Biochemist: The target is a bacterial toxin 50 domain-containing protein from Staphylococcus: MKGKQTPSYTLLKNDELNKMLNQKFGTGRLIIENERKWKNKEIINFGQIIGKYYIDGKFIETKWGTVHYSKTGSHIIPNGKEGK

The starting nanobody, numbered sequentially along its chain, is: QVQLVESGGGVVQPGRSLRLSCAASGSNFRILGAGWYRQAPGKQRELVASINFNSGSTNYADSVKGRFTISRDNSKNTMYLQMNSLKPEDTAVYYCYAFVNYSGSSFPGFLPLYWGQGTQVTVSS

Modelled complex:
Amino acid sequence: MKGKQTPSYTLLKNDELNKMLNQKFGTGRLIIENERKWKNKEIINFGQIIGKYYIDGKFIETKWGTVHYSKTGSHIIPNGKEGK
Amino acid sequence: QVQLVESGGGVVQPGRSLRLSCAASGSNFRILGAGWYRQAPGKQRELVASINFNSGSTNYADSVKGRFTISRDNSKNTMYLQMNSLKPEDTAVYYCYAFVNYSGSSFPGFLPLYWGQGTQVTVSS
Repeated sequence: MKGKQTPSYTLLKNDELNKMLNQKFGTGRLIIENERKWKNKEIINFGQIIGKYYIDGKFIETKWGTVHYSKTGSHIIPNGKEGK
Repeated sequence: QVQLVESGGGVVQPGRSLRLSCAASGSNFRILGAGWYRQAPGKQRELVASINFNSGSTNYADSVKGRFTISRDNSKNTMYLQMNSLKPEDTAVYYCYAFVNYSGSSFPGFLPLYWGQGTQVTVSS
């Protein structure tokens, strides 16, 4: 990987993100360990720009995000295509 | 506790169809999202198809697009995978999974994920 740093951020308000997540959760790629143990993360293509991620000195718009699920809620980390 | 039971697997010739079912049982739960993974011997498991039970939004692996259709019946807590134009490379154990919510609507949050035990699909002449 070339000098990667990924201080990603979202571009949408919380209510917009919640609406999109309500429509798309469970449709992405699950982050699973070898014995089918789900790590409470899911990589989703939201179909519209949700934020930016940092690669090669530039912020790049993305439709992709990794959703982190927890007992207190969830949050979305924008990433490159397929969580990269 | 929720249990998922797959059915509909079998041995078929190339070009034929199969329909897989995944039925969830338990008390005081809703399926929020579900799908199918498959795993061939010696290979990593791969996502085949998935569906959000509320919106009906779907996702498919490129290798099955146009041939497979996922659907759900919310009243029966069941999802289906219609598999048309089957090919030898579709041979695998197919596992259903589901995200559930118990007597509540606080989403998004921590959601239990359940897996079925798998059903074999074999496409061979």

Structural biologist: Every structure and change in binding here comes from a computer model's assessment of the interface, not from measurement.

Biochemist: What does the swap F107V do in the nanobody's CDR3?

Structural biologist: Phe107 rests against the target's Leu21, Asn22 and Phe25. Valine is predicted to be tolerated, and the starting design remains the parent. Val107 only grazes target Lys71, and binder Pro108 loses its packing too, so these contacts seem dispensable.

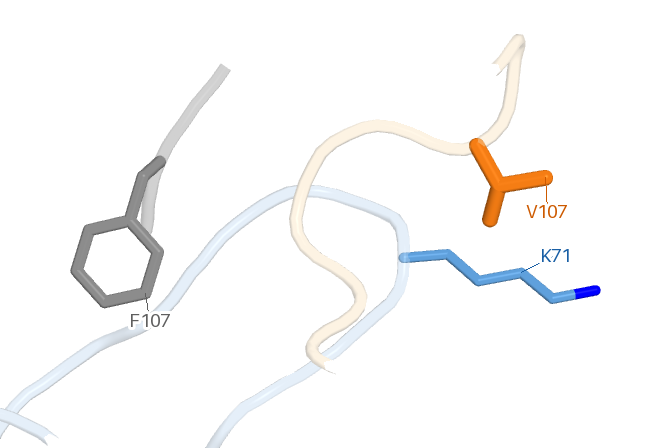
F107V near target Lys71, with the old binder laid onto the new pose (old side chain gray, new orange, target blue). These views use one predicted model apiece and draw its polar contacts as dashes; the text counts only contacts that most of the models share.

Biochemist: What about Y97I, F99Y and F107Y together?

Structural biologist: Besides Phe107's contacts, this involves Tyr97, which hydrogen-bonds to the target's Gly26 backbone and touches Leu30, and Phe99, which lies against target Gly26, Leu30 and Trp38. The predicted loss is large. No reliable pose emerges, so I can't single out a cause.

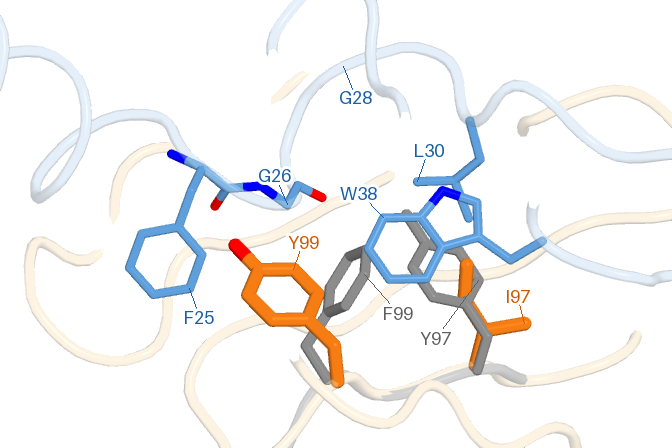
F99Y and Y97I laid onto the parent's pose, near target Phe25, Gly26, Leu30 and Trp38.

Biochemist: And S55N with F99V and F110I?

Structural biologist: Phe99 changes again, alongside Ser55, which hydrogen-bonds to the target's Gln23 backbone, and Phe110, which contacts target Asn40, Ser70 and Lys71. This design is expected to hurt badly. Its placement is uncertain, leaving each swap's role unknown.

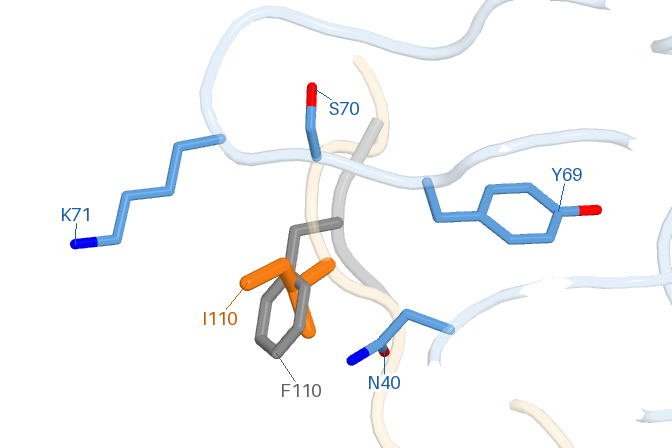
F110I beside target Asn40, Tyr69, Ser70 and Lys71.

Biochemist: How does S50D fare alone?

Structural biologist: Ser50, in CDR2, sits against target Thr27 and hydrogen-bonds to its backbone. Aspartate is predicted to diminish binding sharply. There is no dependable pose, but burying a charge against backbone would plausibly be costly.

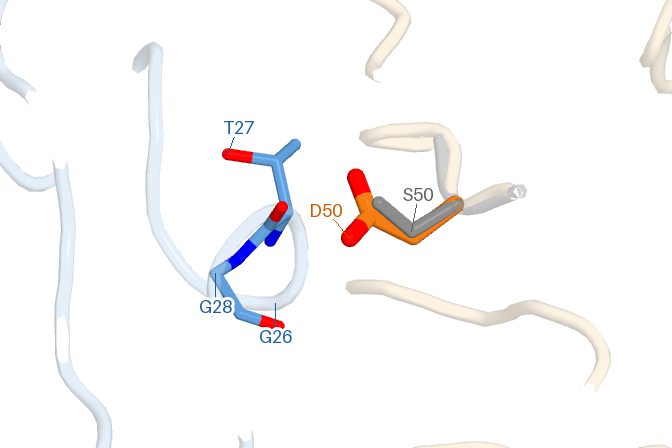
S50D laid onto the parent's pose, beside target Gly26, Thr27 and Gly28.

Biochemist: What happens with S57F, also in CDR2?

Structural biologist: Ser57 hardly reaches target Gln23, Lys24 and Thr27. Phenylalanine is predicted to boost binding, and this design becomes the parent. The ring settles against Lys24 and Thr27, probably covering nonpolar atoms that serine leaves exposed, although binder Pro108 loses its packing.

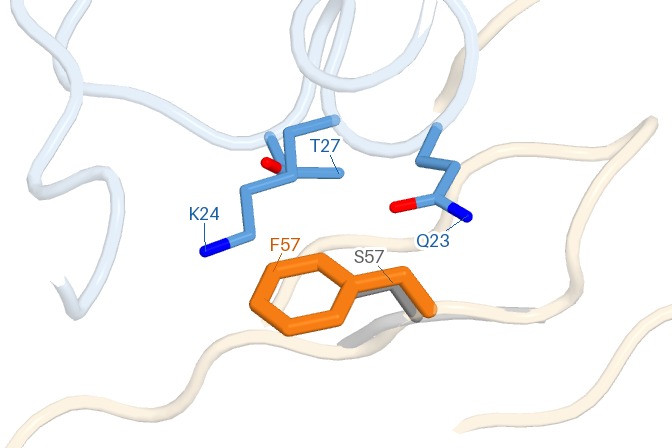
S57F with target Gln23, Lys24 and Thr27.

Biochemist: And G109R in CDR3?

Structural biologist: Gly109 shares a backbone hydrogen bond with target Ser70. The swap brings a predicted gain and is carried forward. Arg109 only brushes target Ser70 and Lys71, so the contacts don't explain the improvement.

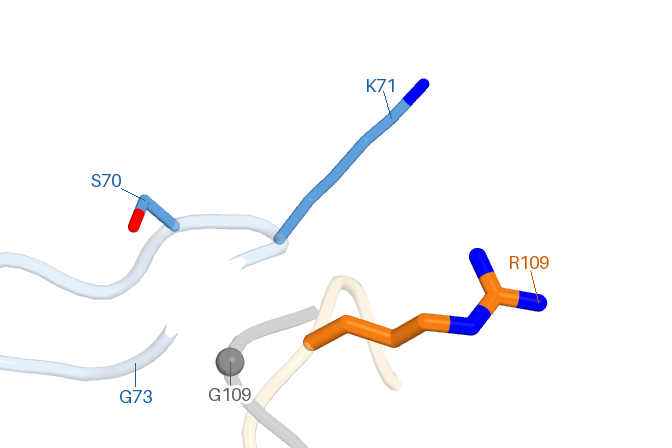
G109R near target Ser70, Lys71 and Gly73.

Biochemist: What does S55K do?

Structural biologist: Ser55 nestles against target Gln23, hydrogen-bonding to its backbone. Lysine is predicted to be very damaging. It still touches Gln23 but loses the bond, which probably needs serine's short reach. New contacts elsewhere, including binder Gln39 with target Glu35, don't appear to compensate.

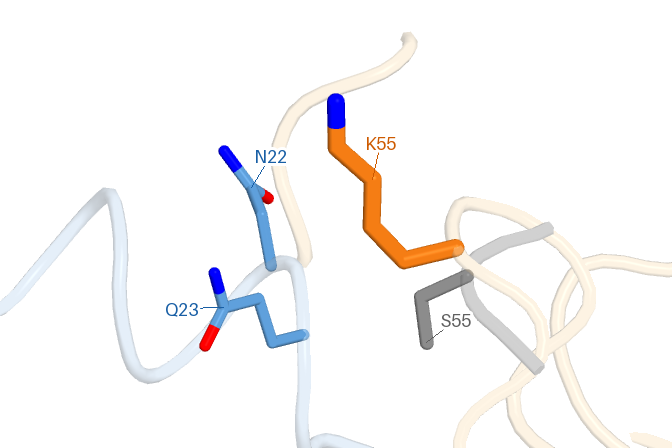
S55K beside target Asn22 and Gln23.

Biochemist: How about A34G in CDR1?

Structural biologist: Ala34 just skims target Gly26. Predicted binding is essentially unchanged, so the parent stays. Glycine skims the same residue while binder Pro108 and Arg109 gain some packing, and the methyl group seems to matter little.

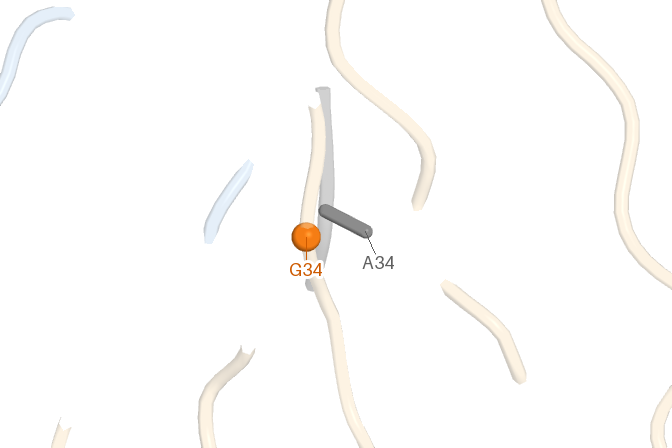
A34G, with no target residue close enough to draw.

Biochemist: Suppose G33A, A34R and P108F come together?

Structural biologist: All three make only glancing contact: Gly33 and Ala34 around target Gly26, and Pro108 with target Tyr69, Gly73 and Ser74. The combination is predicted to be tolerated, but isn't kept. Ala33 meets target Phe25 and Gly26, Phe108 covers target Asn18, Leu21, Asn22 and Ser74, and Arg34 finds no steady partner. The added packing may offer little, or the swaps may offset each other.

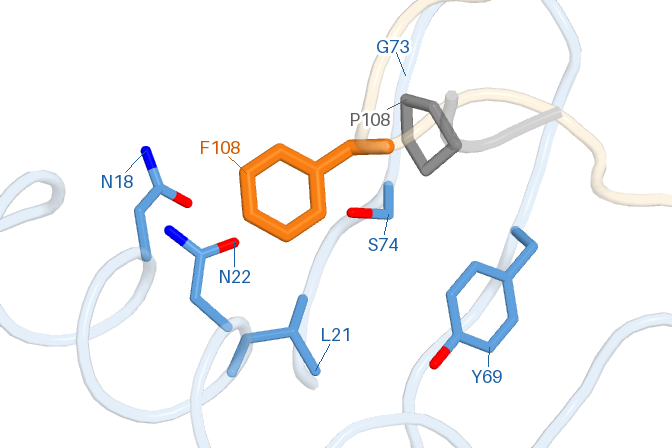
P108F among target Asn18, Leu21, Asn22 and Ser74.

Biochemist: What about S50A, R109K and F110V?

Structural biologist: Ser50 bonds to the target's Thr27 backbone, Arg109 brushes target Ser70 and Lys71, and Phe110 leans on target Asn40 and Lys71. The set is predicted to be advantageous and becomes the parent. Ala50 stays against Thr27 without the hydrogen bond, and Lys109 lies along target Lys71 and Gly73. Val110 fits against target Asn40, Tyr69 and Ser70, bonding backbone to backbone with Ser70. CDR3 may sit more snugly, though no single swap can take the credit.

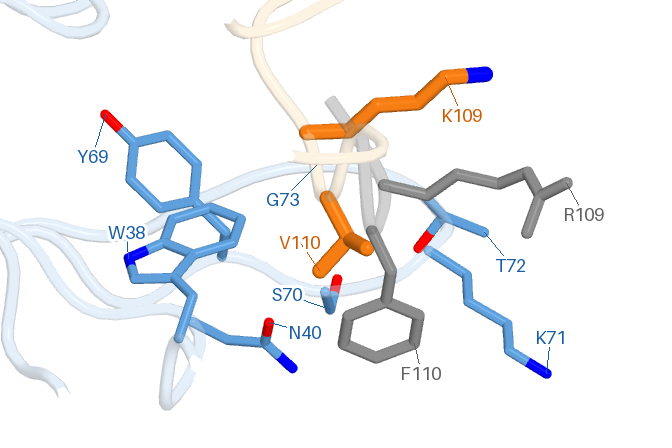
F110V and R109K with target Asn40, Tyr69, Ser70, Lys71 and Gly73.

Biochemist: And F99Y by itself?

Structural biologist: Phe99 now contacts target Phe25, Gly26, Leu30 and Trp38. Tyrosine is expected to hurt. It keeps Phe25 and Trp38 but loses the other two, and binder Leu111 slips off Phe25. Perhaps the hydroxyl makes the rigid ring too long for this site.

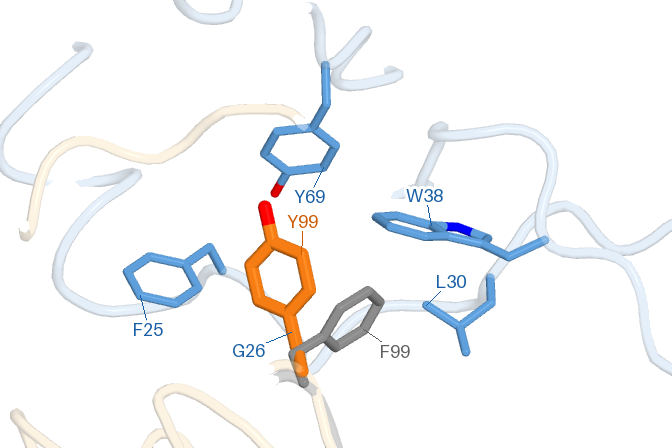
F99Y among target Phe25, Gly26, Leu30 and Trp38.

Biochemist: What comes of F57S, P108S and K109G?

Structural biologist: Phe57 covers target Lys24 and Thr27, Pro108 meets target Leu21 and Asn22, and Lys109 contacts target Lys71 and Gly73. The result is a predicted loss. All three replacements make only faint contact, and binder Val110 loses its backbone bond to target Ser70. Reduced packing across both loops is the likely reason.

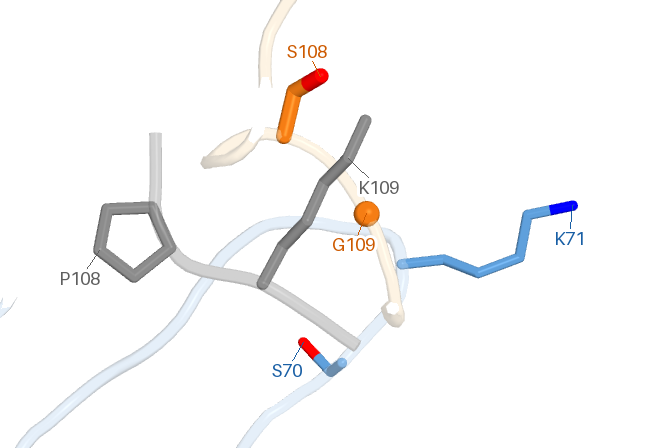
P108S and K109G near target Ser70 and Lys71, with the old binder laid onto the new pose.

Biochemist: How does A50H fare?

Structural biologist: Ala50 sits directly against target Thr27. Histidine is predicted to be severely damaging. The model finds no convincing pose, and I suspect the ring lacks room.

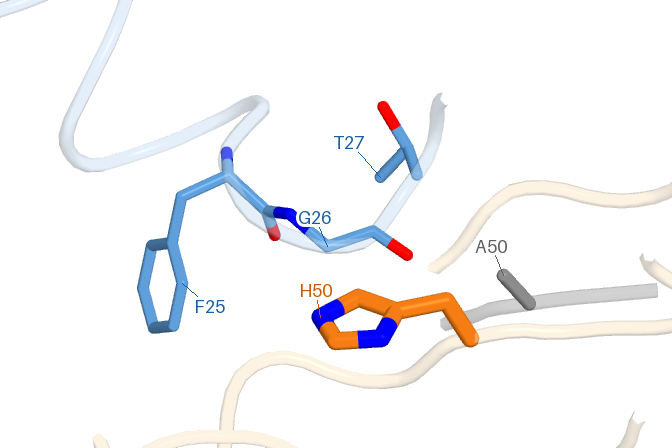
A50H beside target Phe25, Gly26 and Thr27.

Biochemist: What about F99Q?

Structural biologist: Phe99 occupies the target patch of Phe25, Gly26, Leu30 and Trp38. Glutamine is predicted to be tolerated, leaving the parent in place. It touches those residues only lightly, so the ring seems optional. A flexible side chain may adapt where tyrosine cannot.

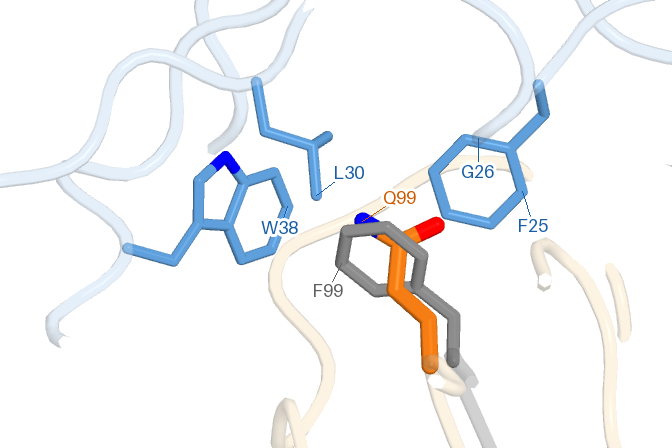
F99Q with target Phe25, Gly26, Leu30 and Trp38.

Biochemist: And S106Y in CDR3?

Structural biologist: Ser106 scarcely contacts target Asn22. No real change in binding is expected, and the parent stands. Tyrosine does rest on Asn22, but covering that polar residue apparently adds little.

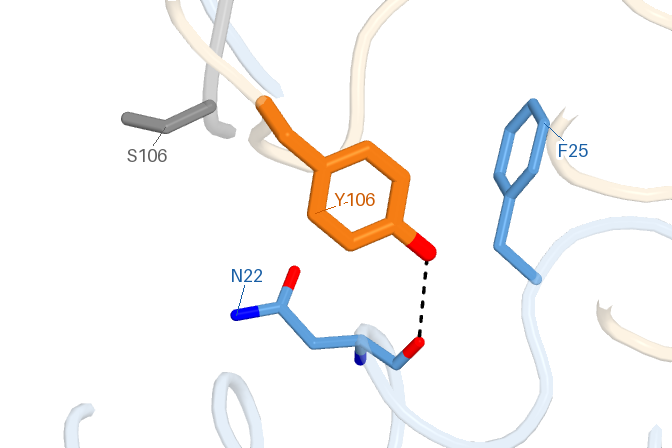
S106Y near target Asn22 and Phe25.

Biochemist: What does L111Y do in the same loop?

Structural biologist: Leu111 leans on target Phe25. The swap is predicted to be neutral and isn't adopted. Tyrosine keeps that contact, presumably because its ring offers comparable nonpolar surface.

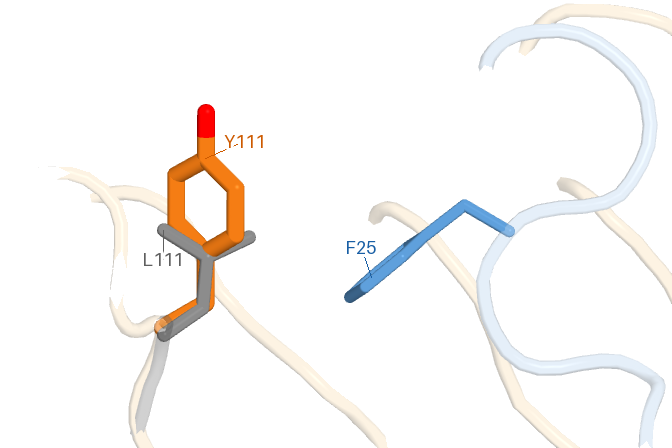
L111Y beside target Phe25.

Biochemist: How about A50V?

Structural biologist: Ala50's methyl group meets target Thr27. Valine brings a large predicted loss. It still touches Thr27, but binder Tyr37 loses its packing against target Leu30, binder Tyr97 its bond to target Gly26, and binder Phe99 its contact with target Phe25. The branched side chain may wedge the surfaces apart.

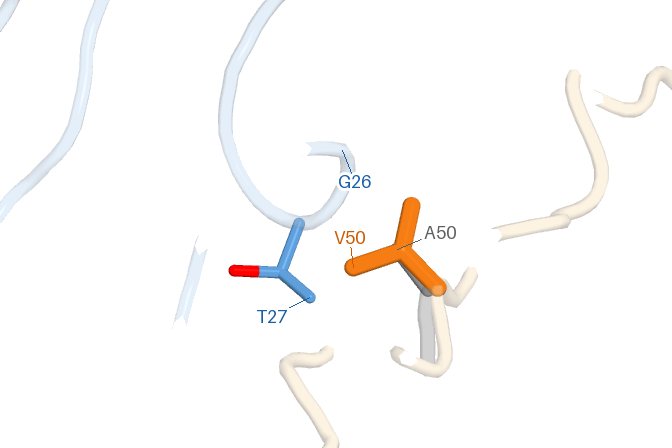
A50V beside target Gly26 and Thr27.

Biochemist: And L111K?

Structural biologist: Leu111 gives target Phe25 a nonpolar partner. Lysine is predicted to diminish binding. It leaves Phe25 and merely grazes target Trp38, while binder Pro108 loses target Leu21. A charge probably suits this aromatic surface poorly.

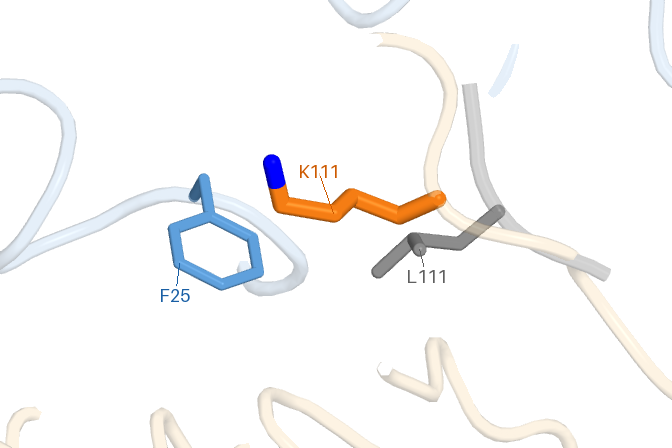
L111K near target Phe25.

Biochemist: Which design comes out best overall?

Structural biologist: The one carrying S50A, S57F, G109K and F110V, with a large predicted gain over the start: QVQLVESGGGVVQPGRSLRLSCAASGSNFRILGAGWYRQAPGKQRELVAAINFNSGFTNYADSVKGRFTISRDNSKNTMYLQMNSLKPEDTAVYYCYAFVNYSGSSFPKVLPLYWGQGTQVTVSS

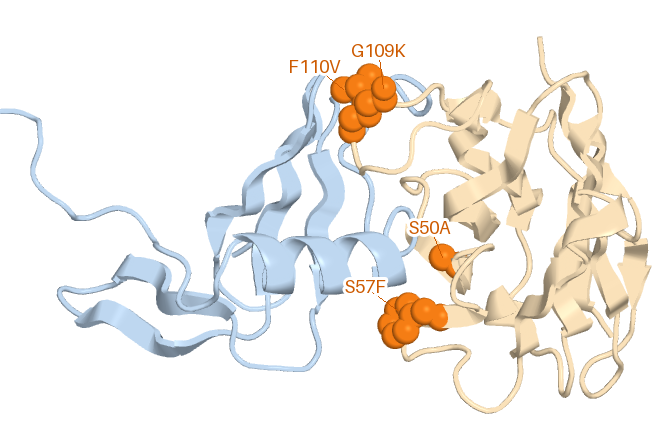
The final complex, target pale blue and binder pale orange, with side chains that differ from the start as orange spheres.

Biochemist: So what does this target want from a binder?

Structural biologist: The predictions favor hydrogen bonds to the target's backbone between Asn22 and Leu30, supplied by binder Tyr37, Asn52, Ser55, Asn59 and Tyr97. Around them, binder Leu32, Phe99, Leu113 and Trp115 cover nonpolar surface on target Phe25, Leu30, Ile32 and Trp38. Of these binder residues, only Ser55 and Phe99 are changed individually, so the case for the others rests on modelled contacts.

On the binder, the predictions also favor a tiny side chain at 50, serine at 55, phenylalanine at 57, and leucine or tyrosine at 111. Lys109 and Val110 suit the region around target Ser70, at least in combination with Ala50. Extra bulk at 106 or 108 brings no evident benefit. The swaps to avoid are aspartate, histidine or valine at 50, lysine at 55 or 111, and tyrosine at 99.